# Fitting a nanobody to a helical patch of YgiN

The chemical problem at this site was to cover exposed hydrophobic groups without stranding the charges beside them. The target, the quinol monooxygenase YgiN from Hyphomicrobiales, presented a mostly helical surface where alanines, leucines and a tryptophan lay among aspartates and arginines.

Target sequence: MSDQITPITFALIVRIPAEGVADFRAYEDAVLALLPEFNGRLERRLRNSDGTMEVHIVSFASEAAFQSYRNDPRRTAQAWLLERSSAKLELLPMMDV

Starting nanobody (VHH): QVQLQESGGGLVQPGGSLRLSCAASGSTVGIVILGWYRQAPGKQRELVAAIITTGSTGYADSVKGRFTISRDNAKNTVYLQMNSLKPEDTAVYYCTAIHSSERKLYWGQGTQVTVSS

Folding the sequences together gives this model.
């Protein structure tokens, strides 16, 4: 196991139909509640003026931490909210420049 | 902080019904999701049902049509009506709350439900 500390950063781009905004926000609240257990950090959470788009900047201490968060059963159990919201998500790896 | 207190568990025969209650207290204004998980012996905790502040509900496939989650906003209480109970529903049932601004998942102490002939 490497002890290299290379934080990994993602931009999450979310597009949400207007009718799904409440379900998506509940989904995000549920999954963000778990983030600290995995040494994840929500750096920014941005929302456009009508609330149908969000951009999140999130970071993790390692790839392993990110995968543990992504696969945690408590997080995956919230998929019903994401499905009801009809939100479209893109998760993009990013680096500081 | 949020405190969760469950009640209503017990022993029931297959085909019977139980109603679980969970009262939330403390920082309840920020609660956005209330729900129930269960854990059977030797198994991982699984989500049973959840309800959000705007009224949307979700259910595990194994309980759809038999269980109903509801809430009383004035009492900050969530209920789980469990009908047509089966032996495989035997588990400890945990009330859960997700608080948005604290970004925290809270758990109750659990209440035992046993379905046995």
């Amino acid at each position: 196991m490497s002890d290299q500390i290379t934080p990994i950063t993602f931009a999450l781009i979310v597009r949400i139909p207007a009718e799904g905004v409440a379900d998506f926000r509940a989904y995000e609240d549920a999954v963000l509640a778990l983030l600290p257990e995995f040494n994840g950090r929500l750096e920014r959470r941005l929302r456009n003026s009508d609330g149908t788009m969000e951009v999140h900047i999130v970071s993790f201490a390692s790839e392993a931490a990110f995968q543990s968060y992504r696969n945690d059963p408590r997080r995956t159990a919230q998929a019903w909210l994401l499905e009801r919201s009809s939100a479209k998500l893109e998760l993009l790896p990013m680096m500081d420049v | 902080q949020v405190q969760l207190q469950e009640s209503g568990g017990g022993l029931v025969q297959p085909g019977g019904s139980l109603r679980l209650s969970c009262a939330a207290s403390g920082s309840t204004v920020g609660i956005v999701i209330l729900g129930w998980y269960r854990q059977a012996p030797g198994k991982q905790r699984e989500l049973v049902a959840a309800i959000i502040t705007t009224g949307s509900t979700g259910y595990a496939d194994s309980v759809k049509g038999r269980f109903t989650i509801s809430r009383d906003n004035a009492k900050n209480t969530v209920y789980l009506q469990m009908n047509s109970l089966k032996p495989e529903d035997t588990a400890v049932y945990y009330c859960t709350a997700i608080h948005s601004s604290e970004r925290k998942l809270y758990w109750g102490q659990g209440t035992q439900v046993t379905v046995s002939s």

Numbering runs sequentially along each chain, without an antibody scheme. The structures and binding effects are all computed, so treat them as plausible estimates that nobody measured.

At the start, the binder's CDR1 lay against target A26 and D29, CDR2 against A22, D23, A26, W80, L81 and R84, and CDR3 against D29 and A30. Framework residues reached target A77 and Q78. Each round mutated the baseline, meaning the best nanobody so far.

## Round 1: T to H at position 54, G to R at position 58

In silico, this pair sharply lowered affinity. In CDR2, T54 had rested on target A22 and G58 had grazed target W80. Both replacements added bulk, but the variant had no reliable pose to show whether either clashed.

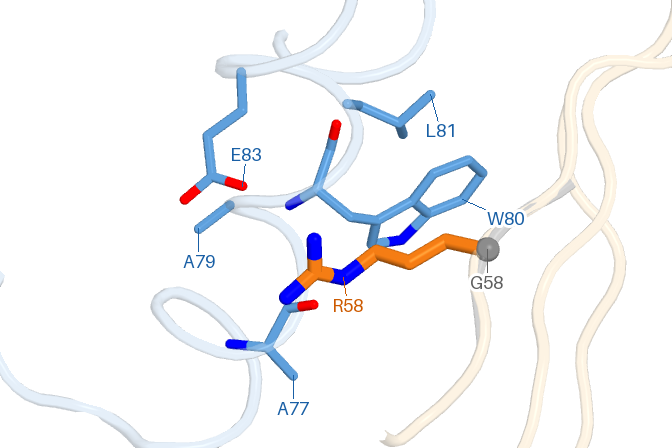
G to R at position 58, overlaid on the earlier pose near target A77, W80 and E83, with the old side chain gray, the new orange and target residues blue. The close-ups each come from a single predicted structure, whose polar contacts are dashed; the text follows the consensus of the predictions, so the two can differ.

## Round 2: V to H at position 32, S to Y at position 56

The prediction for this variant was a large affinity loss. V32 in CDR1 had touched target D29, while S56 in CDR2 had hydrogen-bonded to target D23 and R84. No dependable pose emerged. Tyrosine carries its hydroxyl much farther out than serine, perhaps too far for those partners, though H32 could also have contributed.

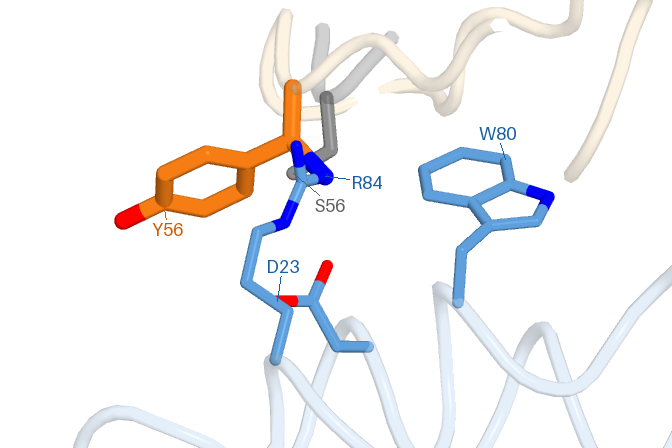
S to Y at position 56, with target D23, W80 and R84.

## Round 3: R to M at position 103

Following this mutation, the modelled complex was far less stable. R103 in CDR3 had only brushed target L32, A33 and L42. Methionine might have seemed suited to such nonpolar neighbors, yet the binder could no longer be placed with confidence. Those light contacts did not explain the drop.

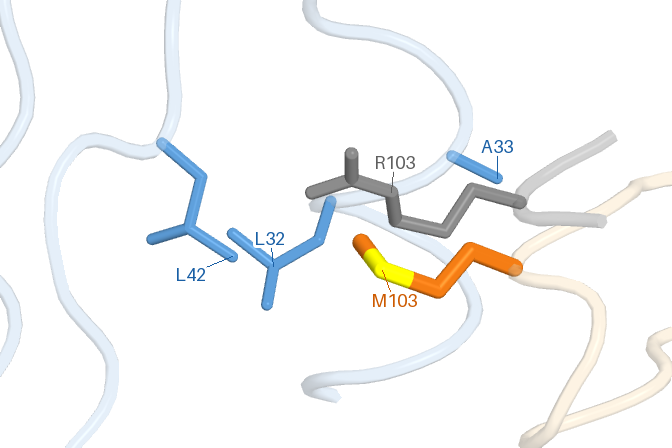
R to M at position 103, with target L32, A33 and L42.

## Round 4: S to T at position 56, R to K at position 103

With these swaps, the nanobody ended up a much weaker predicted binder, its pose unresolved. Threonine kept the hydroxyl that had engaged target D23 and R84, and lysine kept the charge near target L32. Shape may have mattered at either position, since one gained a branch and the other lost its flat guanidinium.

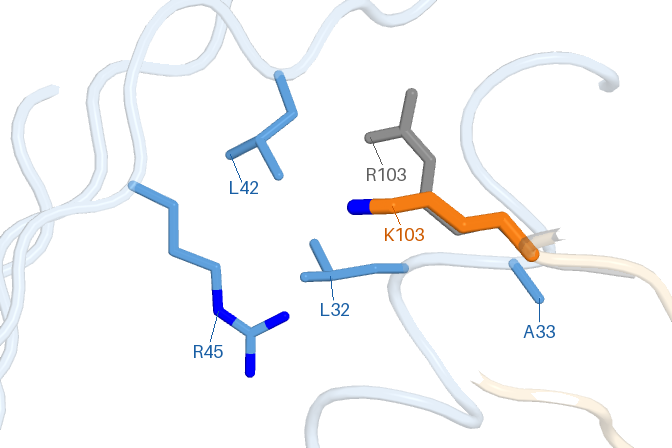
R to K at position 103, with target L32, A33, L42 and R45.

## Round 5: G to D at position 58, L to P at position 105

In silico, these mutations cut affinity steeply and left the placement uncertain. G58 had skimmed target W80, and L105 in CDR3 had skimmed target A33, L34 and R74. A carboxylate beside the indole or a proline constraining the loop could each have been costly.

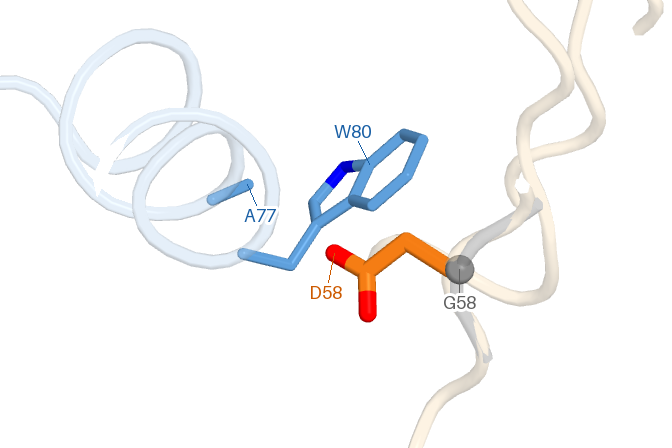
G to D at position 58, overlaid on the earlier pose near target A77 and W80.

## Round 6: I to V at position 33, G to D at position 58

This variant showed a large loss in predicted affinity, with no trustworthy pose. I33 in CDR1 had leaned on target A26, and valine offered one carbon less to cover it. Aspartate again replaced the glycine near target W80, so the trimming could not be judged alone.

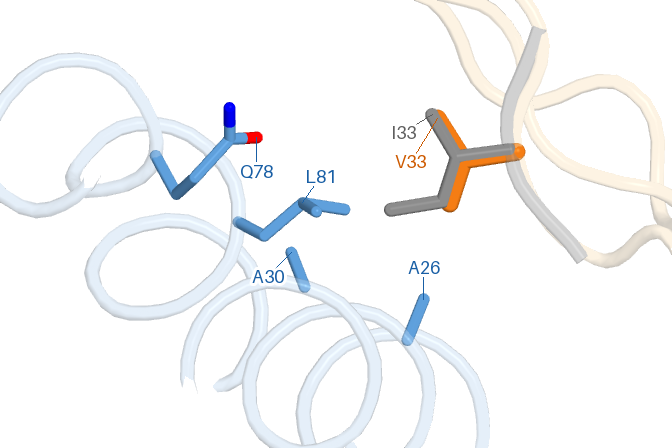
I to V at position 33, overlaid on the earlier pose near target A26, A30 and L81.

## Round 7: I to T at position 33, G to R at position 58

After these mutations, the computed complex was much less stable and its arrangement unclear. Threonine made the contact with target A26 more polar, while arginine put a long, charged chain where glycine had neighbored target W80. Either might have disturbed nonpolar packing.

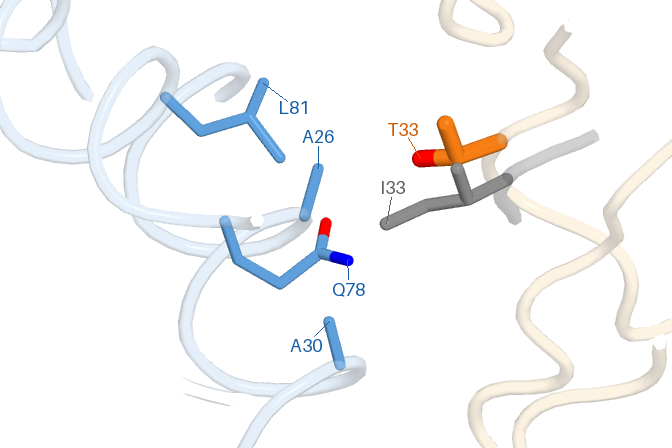
I to T at position 33, with target A26, A30 and L81.

## Round 8: S to A at position 100

Swapping in alanine gave a stronger predicted binder, which became the baseline. This CDR3 position sat against target D29 both before and after. Serine had shown no hydrogen bond there, so removing its hydroxyl may have spared the cost of burying an unpaired polar group.

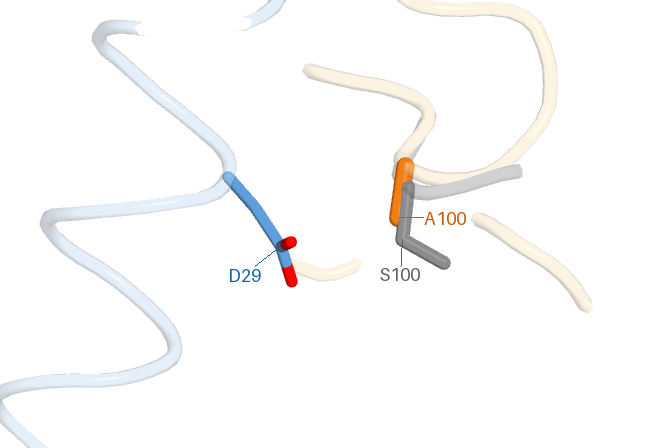
S to A at position 100, with target D29.

## Round 9: T to V at position 54, R to V at position 103

In silico, the two valines greatly reduced affinity. In the new baseline, T54 lay on target A22 and R103 had settled against target L42. Valine preserved threonine's shape but lacked arginine's reach. Without a credible pose, the effects could not be separated.

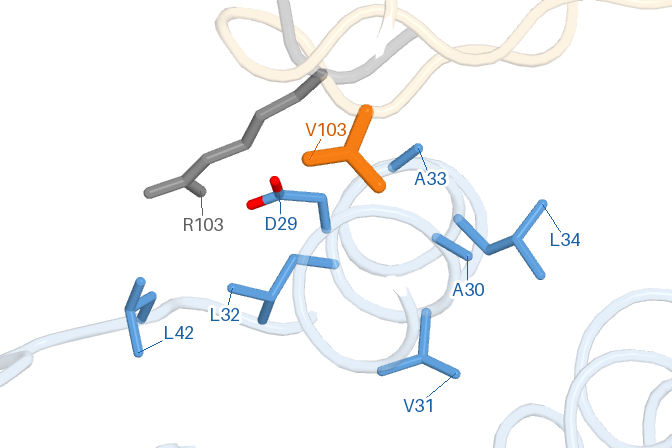
R to V at position 103, overlaid on the earlier pose near target L32, A33 and L42.

## Round 10: I to Y at position 33, G to E at position 58

The result was a large predicted affinity loss, with the binder in a different pose. Position 33 left target A26 for R74 and A77. Position 58 left target W80 and only grazed P73, T76 and A77. The original arrangement apparently could not accommodate this pair.

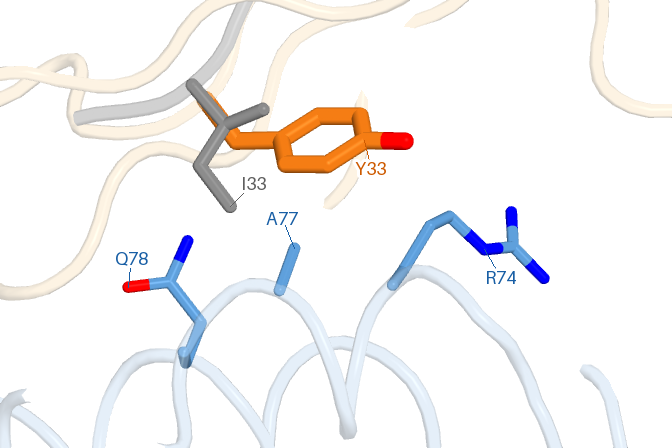
I to Y at position 33, with the old binder overlaid on the new pose near target R74, A77 and Q78.

## Round 11: T to I at position 57, L to M at position 105

Following these mutations, the modelled complex was more stable, and both were carried forward. In CDR2, T57 had brushed target W80 and R84, whereas I57 brushed only W80. L105 had scarcely reached target A33, L34 and R74, but M105 packed against L34 and R74. Methionine's flexible, unbranched chain plausibly fitted better, although neither mutation was tested alone.

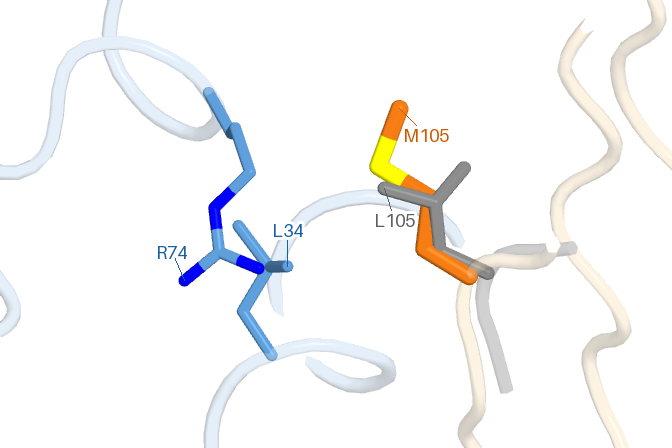
L to M at position 105, with target L34 and R74.

## Round 12: R to W at position 103

With tryptophan swapped in, the nanobody was expected to bind far more weakly. Arginine had lain against target L42, while the variant found no convincing pose. As with methionine, extra hydrophobicity was no substitute, suggesting that arginine supplied something beyond nonpolar contact.

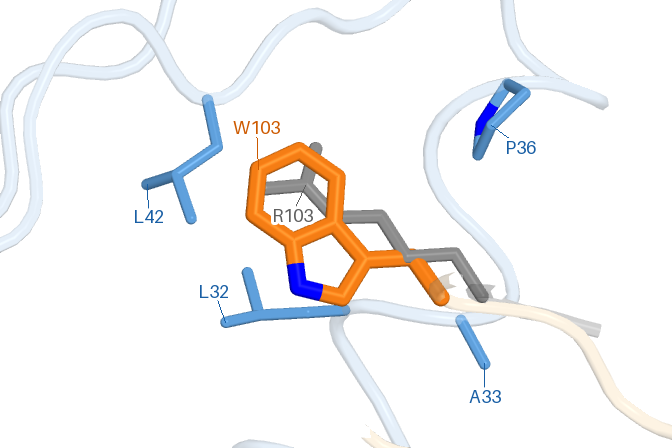
R to W at position 103, with target L32, A33, P36 and L42.

## Round 13: I to V at position 52, S to G at position 56

In silico, these truncations lowered affinity severely. V52 in CDR2 retained isoleucine's contacts with target A26, W80 and L81. G56, however, lost serine's hydrogen bonds to target D23 and R84 and merely skirted W80 and R84. Binder T54 also came off target A22. The missing hydroxyl was the likelier cause, though it was not isolated.

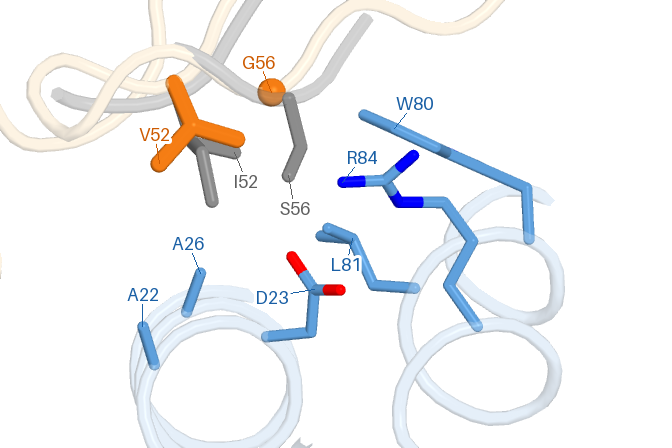
I to V at position 52 and S to G at position 56, with target D23, A26, W80, L81 and R84.

## Round 14: I to A at position 33, I to Y at position 52

This variant suffered a large drop in predicted affinity. Shortening position 33 removed its hold on target A26. Y52 kept target A26, W80 and L81 and added a hydrogen bond to Q78, while the binder's I57 backbone bonded to target R84.

Meanwhile, binder L47 lost target A77, binder A50 lost W80, and binder S56 lost its bond to R84. The new hydrogen bonds apparently did not repay the disruption around them.

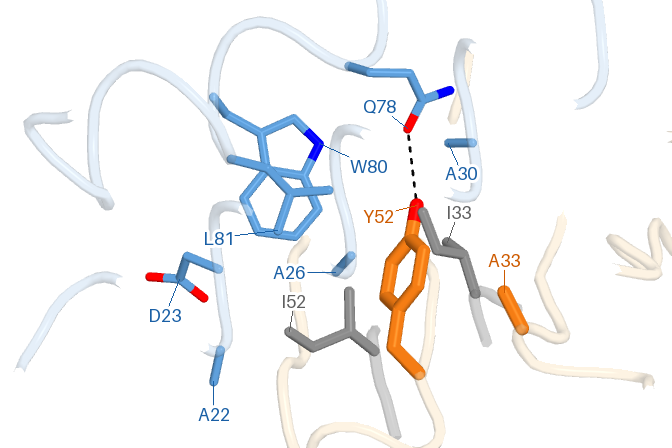
I to A at position 33 and I to Y at position 52, with target A26, Q78, W80 and L81.

## Round 15: I to L at position 57, G to T at position 58

Following this pair, the computed complex was far less stable, with no settled pose. Both original residues had only glanced off target W80, which explained little. Moving one side-chain branch and introducing another may have strained CDR2.

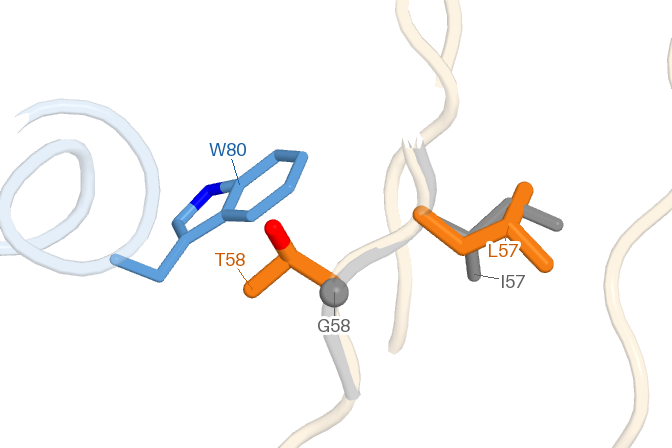
I to L at position 57 and G to T at position 58, overlaid on the earlier pose near target W80.

## Round 16: G to R at position 58, R to Q at position 103

These swaps produced a much weaker predicted binder that could not be positioned reliably. They added a charge near target W80 and shortened and neutralized the side chain that had met target L42. Both positions had figured in earlier losses, so either could have been responsible.

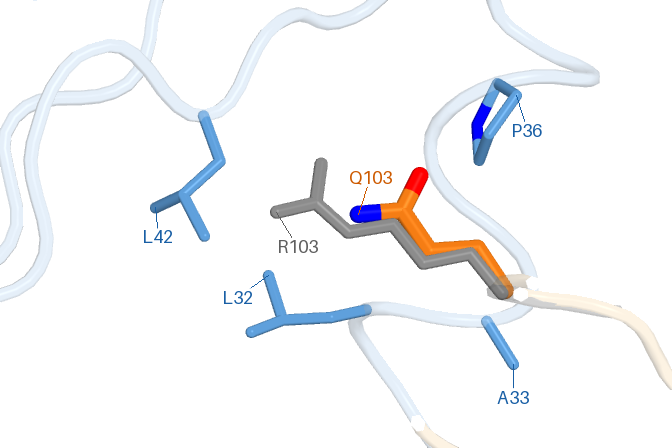
R to Q at position 103, overlaid on the earlier pose near target L32, A33 and L42.

## Round 17: V to T at position 32, G to H at position 58

In silico, this pair raised affinity, and it became the baseline. T32 kept valine's shape and contact with target D29 while adding a hydrogen bond to it. H58 packed against target W80, which glycine had hardly reached, probably because a flat imidazole suits an indole neighbor.

Elsewhere, binder I33 gained target A30, binder S56 gained W80, and binder I98 gained D29, while R103 let go of target L42. The benefit could not be assigned to either mutation alone.

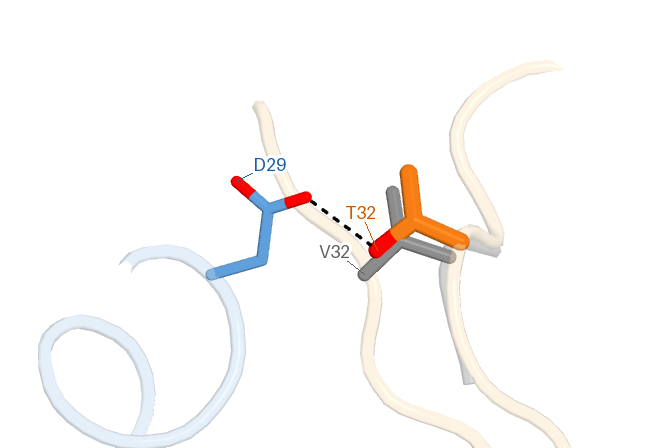
V to T at position 32, with target D29.

## Round 18: I to D at position 52, R to S at position 103

The predicted affinity of this variant fell steeply, and no clear pose remained. I52 had nestled among target A26, W80 and L81, where burying a carboxylate would likely be expensive. Serine also removed most of the side chain that now rested on target L32.

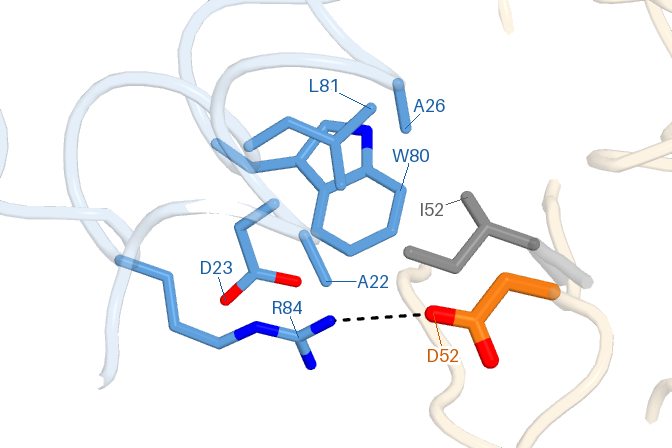
I to D at position 52, with target D23, A26, W80 and L81.

## Round 19: I to L at position 57, H to L at position 58

With both leucines, the modelled complex was much less stable and its geometry doubtful. I57 had lightly touched target W80, and H58 had packed on it. Losing the ring may have hurt, but L57 had appeared in another large loss and was equally suspect.

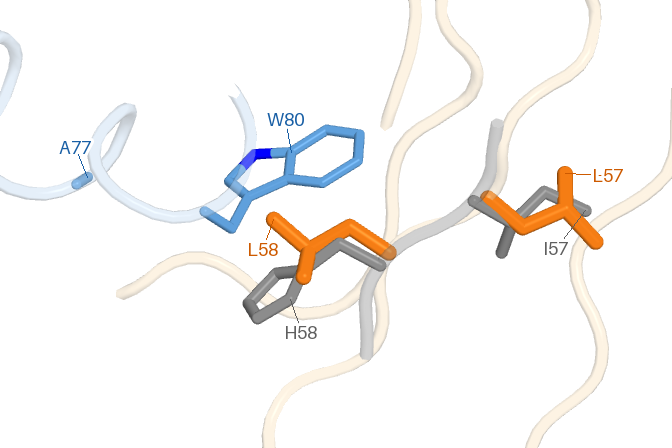
I to L at position 57 and H to L at position 58, overlaid on the earlier pose near target A77 and W80.

## What this target wants

The best design came from round 17 and carried T32, I57, H58, A100 and M105. Its predicted binding was far better than the start's, with a confidently modelled interface.

Final nanobody: QVQLQESGGGLVQPGGSLRLSCAASGSTVGITILGWYRQAPGKQRELVAAIITTGSIHYADSVKGRFTISRDNAKNTVYLQMNSLKPEDTAVYYCTAIHASERKMYWGQGTQVTVSS

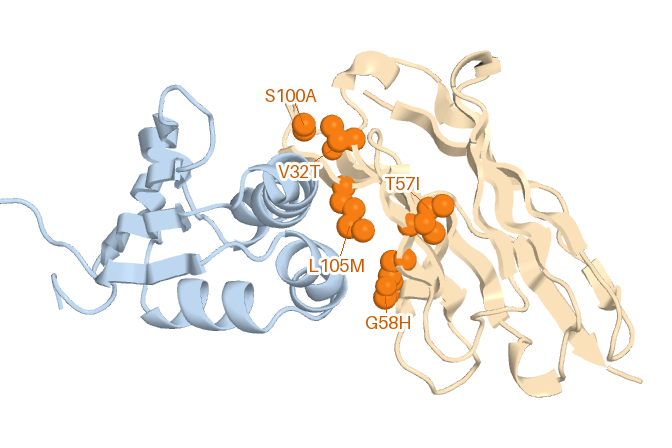
The whole final complex, with the target pale blue, the binder pale orange and side chains that differ from the start as orange spheres.

The predictions favored a compact hydrophobic core, with binder I33 on target A26 and A30, I52 on A26, W80 and L81, and I98 on D29, A30 and A33. Binder A50 and the ring of H58 also covered target W80, while T54 rested on A22 and M105 on L34. From the framework, Y37 bonded to target Q78, L47 met A77 and W107 met R74, though none of these three was varied.

At the charged spots, the predictions favored small hydroxyl side chains that found partners: binder T32 for target D29, and binder S56 for target D23 and R84. At binder position 100, where serine had made no such bond, alanine did better. Arginine was best kept at position 103, since every variant replacing it fared far worse, for reasons its contacts left unclear.

The predictions argued against resizing binder I33 or I52, altering S56, or placing charges at positions 52 and 58. Those cautions all came from paired mutations, so they are less certain than the single-mutation results at positions 100 and 103.